Scientist: The target is the DNA-binding response regulator MtrA from an Anaerolineae bacterium, possibly just one domain: MSNLTKVLLVDDDPSTRHLFEAVLEYHNIQLMIAGSESEAVECLKETSPDIIVLDIVLPGKDGYKVLKTLRATPQCQCPVIATTAYYTLDSLPEFVQRGFDGYLLKPIHPENLVQYLEGVVGG

The starting nanobody, numbered sequentially, is: QVQLVESGGGSVQAGGSLRLSCAASGKTSSIFIIGWFRQAPGKEREGVAALFISIDYPYYADSVKGRFTVSLDNAKNTVYLQMNSLKPEDTALYYCAAATNPFVLRFEEKYMKYWGQGTQVTVSA

Predicted starting complex, target first:
Amino acid sequence: MSNLTKVLLVDDDPSTRHLFEAVLEYHNIQLMIAGSESEAVECLKETSPDIIVLDIVLPGKDGYKVLKTLRATPQCQCPVIATTAYYTLDSLPEFVQRGFDGYLLKPIHPENLVQYLEGVVGG
Amino acid sequence: QVQLVESGGGSVQAGGSLRLSCAASGKTSSIFIIGWFRQAPGKEREGVAALFISIDYPYYADSVKGRFTVSLDNAKNTVYLQMNSLKPEDTALYYCAAATNPFVLRFEEKYMKYWGQGTQVTVSA
Repeated sequence: MSNLTKVLLVDDDPSTRHLFEAVLEYHNIQLMIAGSESEAVECLKETSPDIIVLDIVLPGKDGYKVLKTLRATPQCQCPVIATTAYYTLDSLPEFVQRGFDGYLLKPIHPENLVQYLEGVVGG
Repeated sequence: QVQLVESGGGSVQAGGSLRLSCAASGKTSSIFIIGWFRQAPGKEREGVAALFISIDYPYYADSVKGRFTVSLDNAKNTVYLQMNSLKPEDTALYYCAAATNPFVLRFEEKYMKYWGQGTQVTVSA
């Protein structure tokens, strides 16, 4: 059993937020939600999540630059997962180069979400 | 379901070269990452080089960049590690390992599902 108890979702999409809220509540997993880089950094001041799920298409910000900011934050010693609706096979080399630990494609299927996150946290 | 068999290890003097092979058999279509770990005596096992197969992207540890090259022969389901400019600190038992989780983008021991038995590489001064 993995040590997945706290998730930070950095995503401004209401459908993704509602899905994470419903699924993680059902599994008794704490969810913190940020809609921007600044909100994500503020969440990290309060707690250290077990995993961060980052939408690389955020309003006004390059998701890869947001990753760099999160990695520079002392509280972010956990895996960071890229998520996006705009995925091609060419995107994966960049995810690896930039230091993402994994990825999830939108639309995210609720029945698989916790299993995927646990796989990244625990292996 | 997947078997990994290493070969090509041996002894060589510093500055020399070796090529390791890892033949994969069984349900090889399930492999998304395949590569090489090594373990020197008294040390933890560490990742050396790997290939993210679906995206044809190589990974190298900093200690081997520019000296080692990983490649895949799809027809033979065999991954190779070409090791050049070998140093005594490269002496280790080298293991082939493979991961089957398509959503993981790290080459780390905890994500590997299949392991070979290892092949010894010894580099003398």

Colleague: Every structure and binding outcome here comes from computation rather than measurement.

Scientist: The first round combines I55->T, P102->N and Y111->A in the binder. What do the original residues touch?

Colleague: I55 in CDR2 rests on target L92 and P93. In CDR3, the P102 backbone hydrogen-bonds to target Y103, while Y111 lies against target V120 and G123 and hydrogen-bonds to the V120 backbone. Predicted binding is much weaker, and no reliable complex emerges. Lost nonpolar surface may be responsible, but the three effects can't be separated.

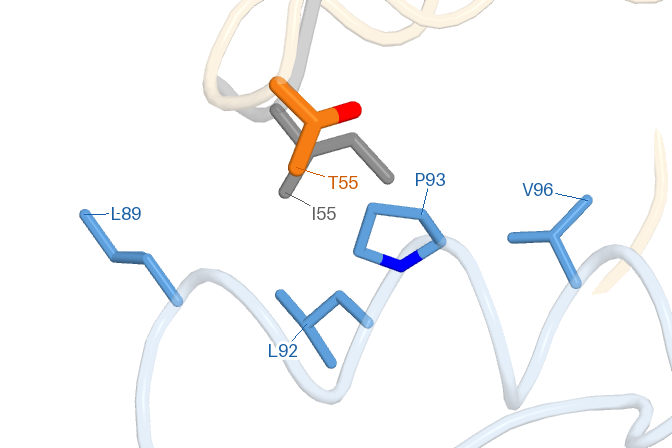
I55->T overlaid on the earlier pose near target L92 and P93, with the old side chain gray, the new one orange and target residues blue. In every panel, a dashed line is a polar contact in that particular model; the text follows the consensus of the predictions, so the two can differ.

Scientist: What about Y111->D alone, at that contact with target V120 and G123?

Colleague: Again, predicted binding is much weaker, with no dependable pose. Aspartate is short and charged, so it probably can't cover the surface that the ring does.

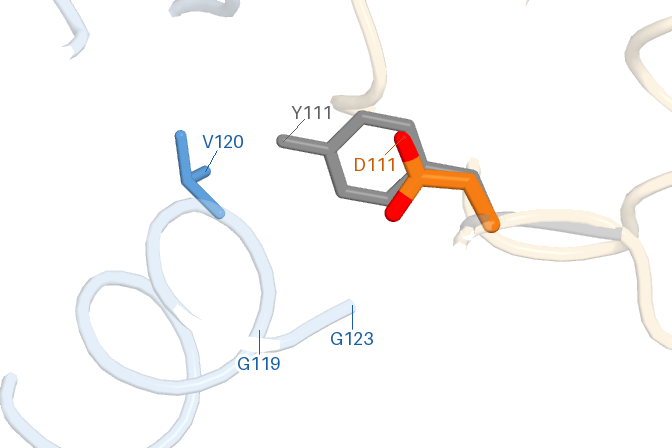
Y111->D overlaid on the earlier pose beside target V120 and G123.

Scientist: And R106->A in CDR3?

Colleague: The arginine forms a salt bridge with target D101 and a hydrogen bond to the target's G99 backbone, though it sits near the target's positive R71. With alanine, predicted binding is far weaker and the placement becomes uncertain. Those polar contacts apparently outweigh any repulsion.

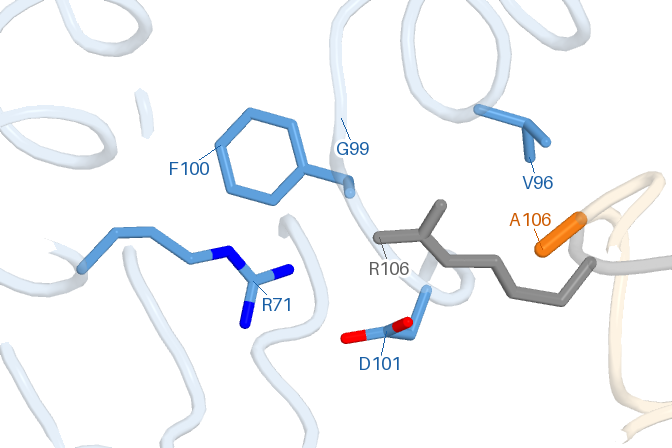
R106->A with target R71, G99 and D101.

Scientist: Y111->F removes just the hydroxyl from the ring beside target V120. What happens?

Colleague: Predicted binding is much weaker, without a trustworthy pose. That suggests the hydroxyl matters, probably as the hydrogen-bond donor to the V120 backbone. The starting design remains the best design so far.

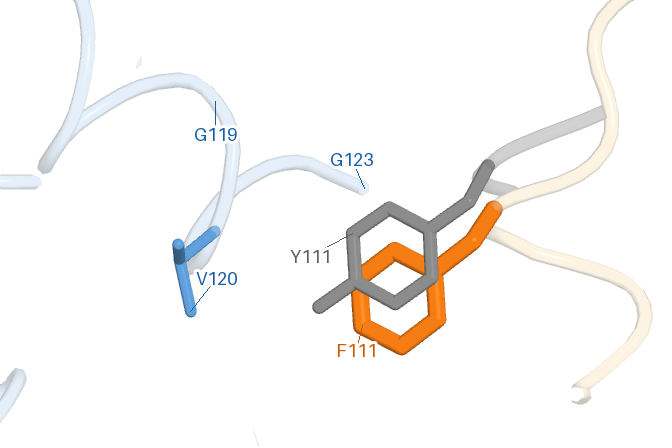
Y111->F beside target G119, V120 and G123.

Scientist: How do F52->K, Y57->L and K110->P fare together?

Colleague: In CDR2, F52 contacts target V96, and Y57 covers target P93, V96 and Q97. K110 in CDR3 hydrogen-bonds to the target's V121 backbone. The combination gives far weaker predicted binding and no settled complex. Charge beside a valine, a lost ring or proline's backbone constraint could each contribute.

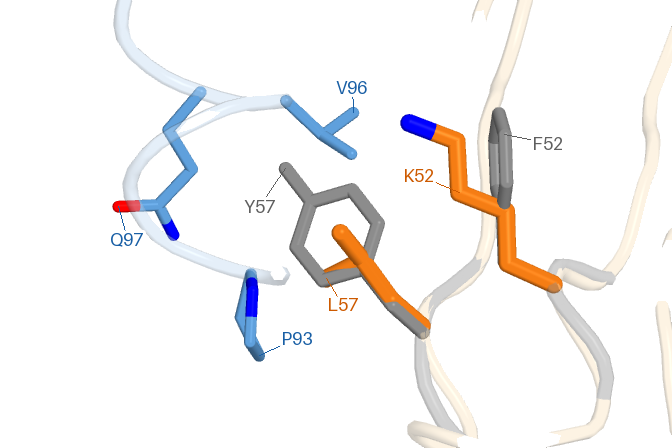
Y57->L and F52->K overlaid on the earlier pose near target P93, V96 and Q97.

Scientist: What does F103->Q do in CDR3?

Colleague: Binder F103 pairs backbone to backbone with target Y103, a strand residue, and leans on target Y103 and Y116. Predicted binding is about the same, so the replacement isn't kept. Glutamine preserves those contacts and adds hydrogen bonds involving both tyrosines. Apparently a ring isn't essential here.

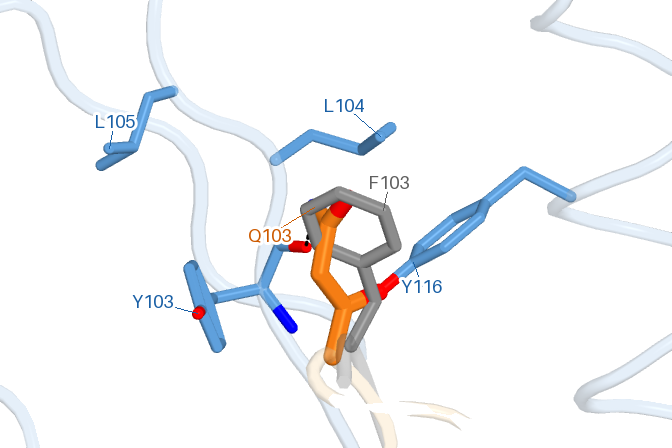
Binder F103->Q with target Y103 and Y116.

Scientist: And its neighbor, V104->I?

Colleague: The valine only grazes target D101, G102 and V120. With isoleucine, predicted binding is much stronger, making this the best design so far. I104 settles against target V120, and binder L105 gains contact with target L92. The extra carbon probably fills a gap and helps seat the loop.

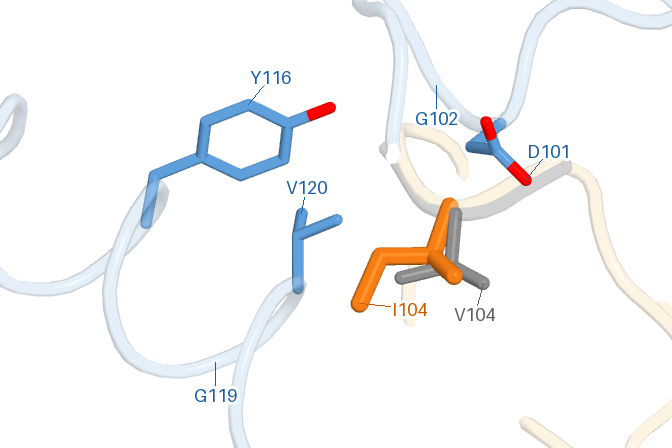
V104->I near target D101, G102 and V120.

Scientist: With I104 in place, what about F103->Y, facing target Y103 and Y116?

Colleague: Predicted binding is essentially unchanged, and phenylalanine stays. Tyrosine makes the same contacts, while binder R106 picks up one with target G99. The added hydroxyl seems to contribute little.

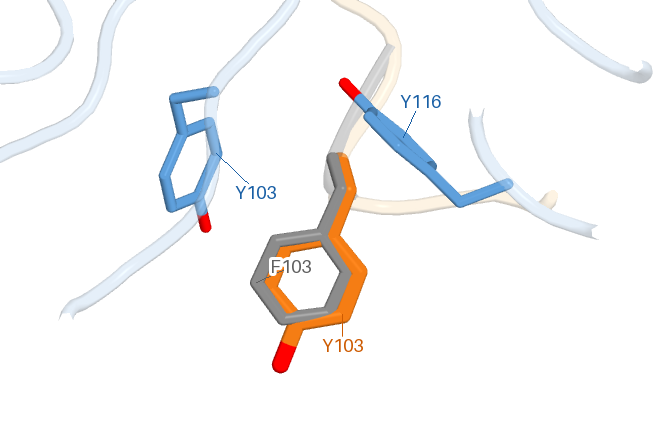
Binder F103->Y with target Y103 and Y116.

Scientist: The next round has I104->V, L105->I and Y111->W. What is involved?

Colleague: Binder I104 and Y111 both touch target V120. Binder L105 nestles among target L92, F95, V96, G102 and Y103, pairing its backbone with target D101. Predicted binding is much weaker, with no credible pose. Undoing the gain at 104 probably costs something, but the other replacements may too.

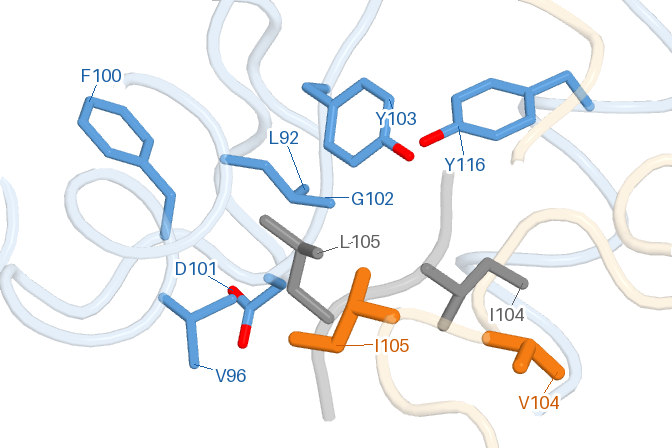
L105->I and I104->V near target L92, V96, D101 and Y103.

Scientist: What about F32->M in CDR1?

Colleague: F32 has no consistent contact with the target. The replacement makes predicted binding far weaker. Methionine has no steady contact either, but binder F103 loses its hydrogen bond to target Y116, L105 its contact with target L92, and K110 its bond to target V121. F32 may support CDR3's shape, though the contacts don't establish that.

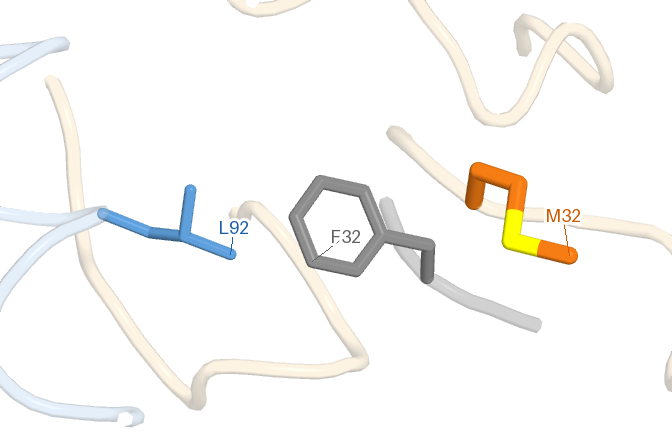
F32->M with target L92.

Scientist: And I55->F, where the isoleucine meets target L92 and P93?

Colleague: Predicted binding is stronger, and this becomes the best design so far. Phenylalanine keeps both contacts and reaches target V96, although binder L105 loses touch with target L92. A broader ring probably covers this nonpolar helix face more fully.

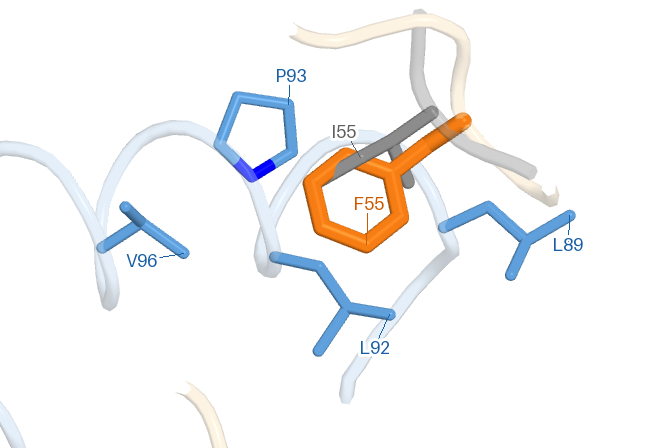
I55->F with target L89, L92, P93 and V96.

Scientist: What follows from adding F52->Y, F103->Y and E108->A?

Colleague: Binder F52 touches target V96, F103 meets target Y103 and Y116, and E108 in CDR3 has no lasting target contact. Together they give stronger predicted binding, so all three enter the best design so far. Both tyrosines retain the earlier contacts, A108 has no steady ones, and binder R106 gains a backbone pairing with target D101. F103->Y alone made little difference earlier, which hints at the other two, but neither is tested separately.

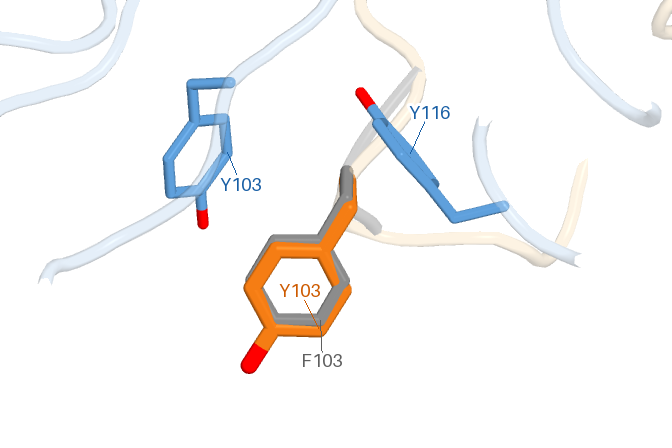
Binder F103->Y beside target Y103 and Y116.

Scientist: Now binder Y103->V, against those same two target tyrosines?

Colleague: Predicted binding is much weaker. Valine keeps the same contact partners and backbone bonds, so these don't explain it. Since glutamine, phenylalanine and tyrosine are all tolerated, valine may be too short, or awkwardly branched near the backbone.

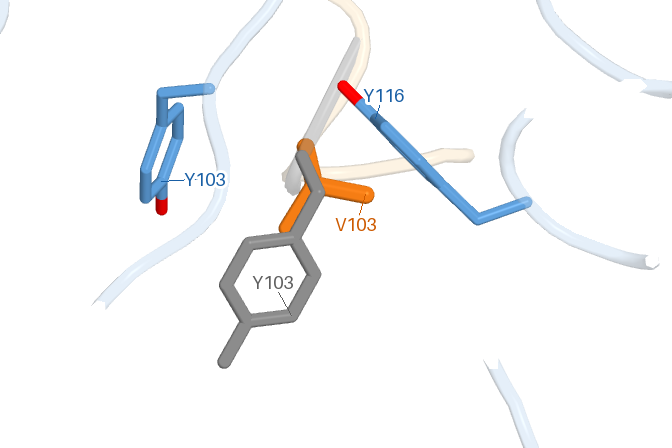
Binder Y103->V with target Y103 and Y116.

Scientist: What happens with L105->K, where the leucine sits among target L92, F95, V96 and Y103?

Colleague: Far weaker predicted binding results, and the binder finds no reliable position. Burying a charge in that largely nonpolar hollow is probably costly.

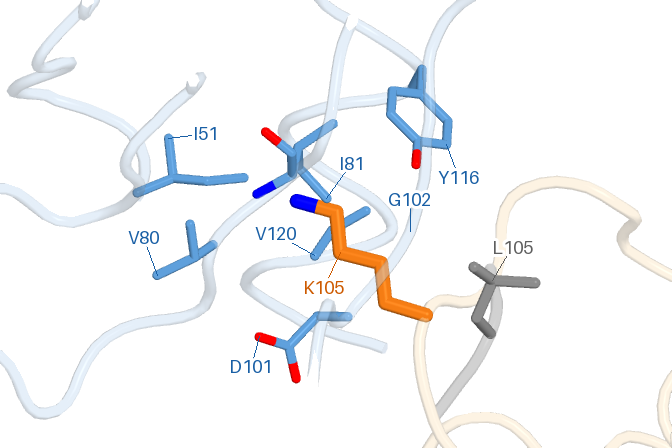
L105->K overlaid on the earlier pose, with target D101, G102, Y116 and V120.

Scientist: And L105->A in the same hollow?

Colleague: Here too, predicted binding is much weaker. Alanine keeps the backbone pairing with target D101 but loses all of leucine's packing. Binder F55 also leaves target V96, while Y111 gains a hydrogen bond to target D101. The hollow seems to need filling as well as nonpolar chemistry.

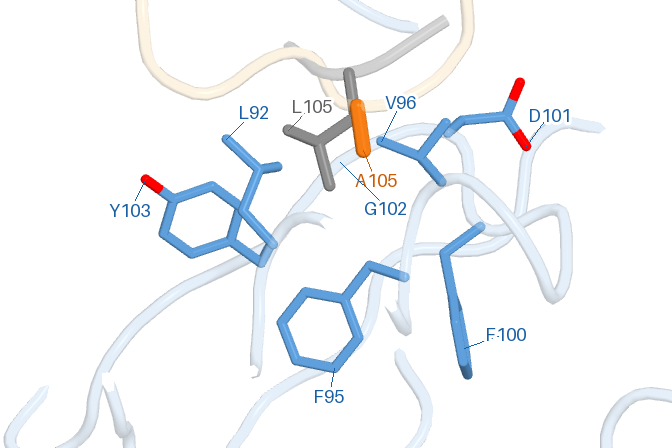
L105->A with target L92, F95, V96 and Y103.

Scientist: How about F55->M, R106->H and Y111->S together?

Colleague: F55 covers target L92, P93 and V96, R106 engages target G99 and D101, and Y111 holds target V120 and G123. Predicted binding comes out far weaker, with no convincing complex. Histidine is shorter than arginine and mostly neutral, and serine lacks tyrosine's reach, but no single replacement can be blamed.

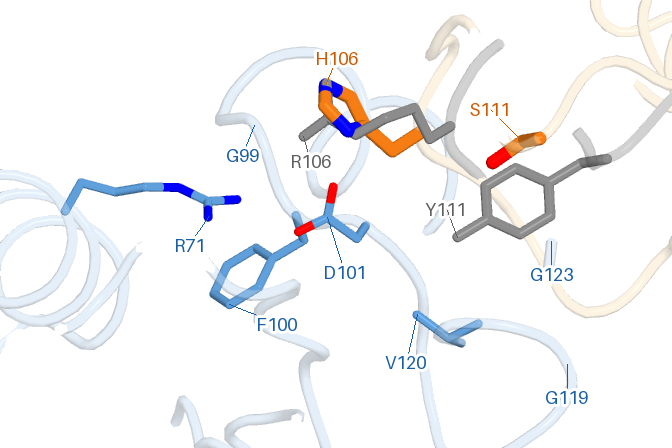
R106->H and Y111->S with target G99, D101, V120 and G123.

Scientist: What does Y111->W do by itself, at the V120 and G123 site on the target?

Colleague: It makes predicted binding much weaker. Tryptophan touches target P79 and G123 but loses V120. Binder Y57 and Y59 gain contacts around target V96 and Q97, yet binder Y103 parts from target Y103, and R106 loses its bond to target G99. The bulkier ring, lacking tyrosine's hydroxyl, appears to shift the whole binder.

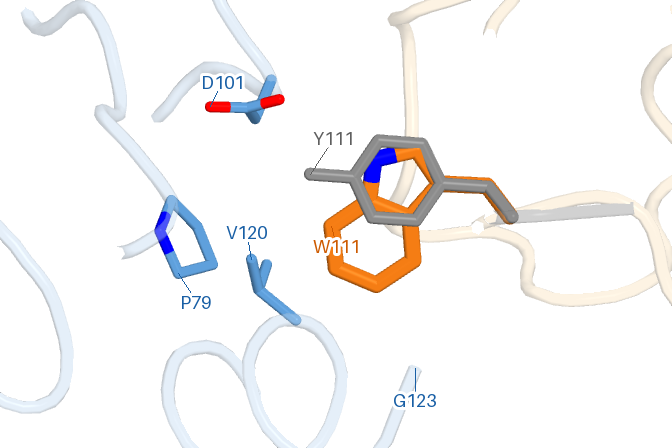
Y111->W near target P79, V120 and G123, with the old binder overlaid on the new pose.

Scientist: And P102->V, L105->D and K110->Y?

Colleague: P102 bonds through its backbone to target Y103, L105 fills the hollow, and K110 contacts target V121 and G123. Predicted binding is far weaker, and the pose is unresolved. Aspartate in the nonpolar hollow is a likely cause, given the other results at 105, though it isn't isolated here.

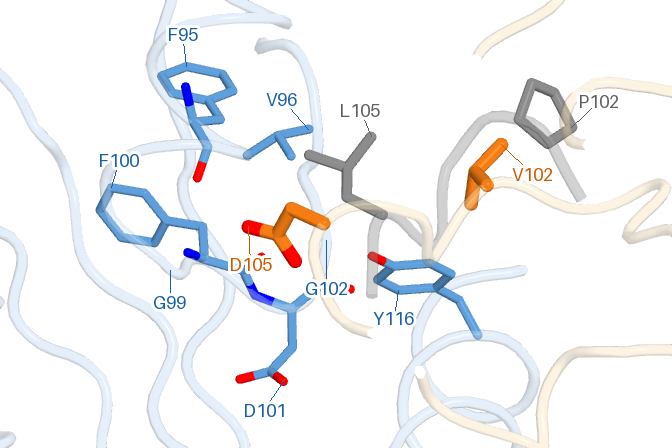
L105->D and P102->V overlaid on the earlier pose near target F95, V96 and D101.

Scientist: Which design is best overall?

Colleague: The one carrying F52->Y, I55->F, F103->Y, V104->I and E108->A. Its interface is confidently modelled, and predicted binding is much stronger than at the start: QVQLVESGGGSVQAGGSLRLSCAASGKTSSIFIIGWFRQAPGKEREGVAALYISFDYPYYADSVKGRFTVSLDNAKNTVYLQMNSLKPEDTALYYCAAATNPYILRFAEKYMKYWGQGTQVTVSA

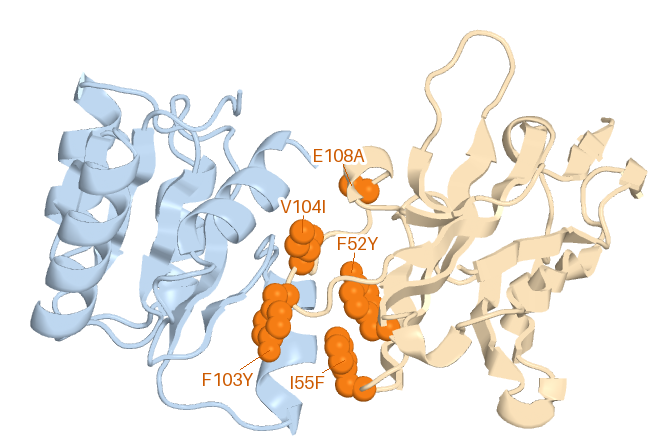
The final complex, with the target pale blue, the binder pale orange and side chains that differ from the start as orange spheres.

Scientist: So what does this target want from a binder?

Colleague: The predictions favor a CDR3 that pairs its backbone with target D101 and Y103 and fills the nearby nonpolar surfaces. In the binder, that means isoleucine at 104 against target V120 and leucine at 105 in the hollow by target F95 and V96. They also favor arginine at 106 for target D101 and G99, and tyrosine at 111, whose ring and hydroxyl suit target V120. Binder position 103 accepts phenylalanine, tyrosine or glutamine. In CDR2, aromatic residues at 52, 55 and 57 cover the target's L92, P93 and V96, with the clearest evidence for phenylalanine at 55.

They disfavor charge or a small side chain at 105, valine at 103, removing the arginine at 106, and every substitute tried at 111. They also favor keeping binder F32, even though it makes no steady contact with the target.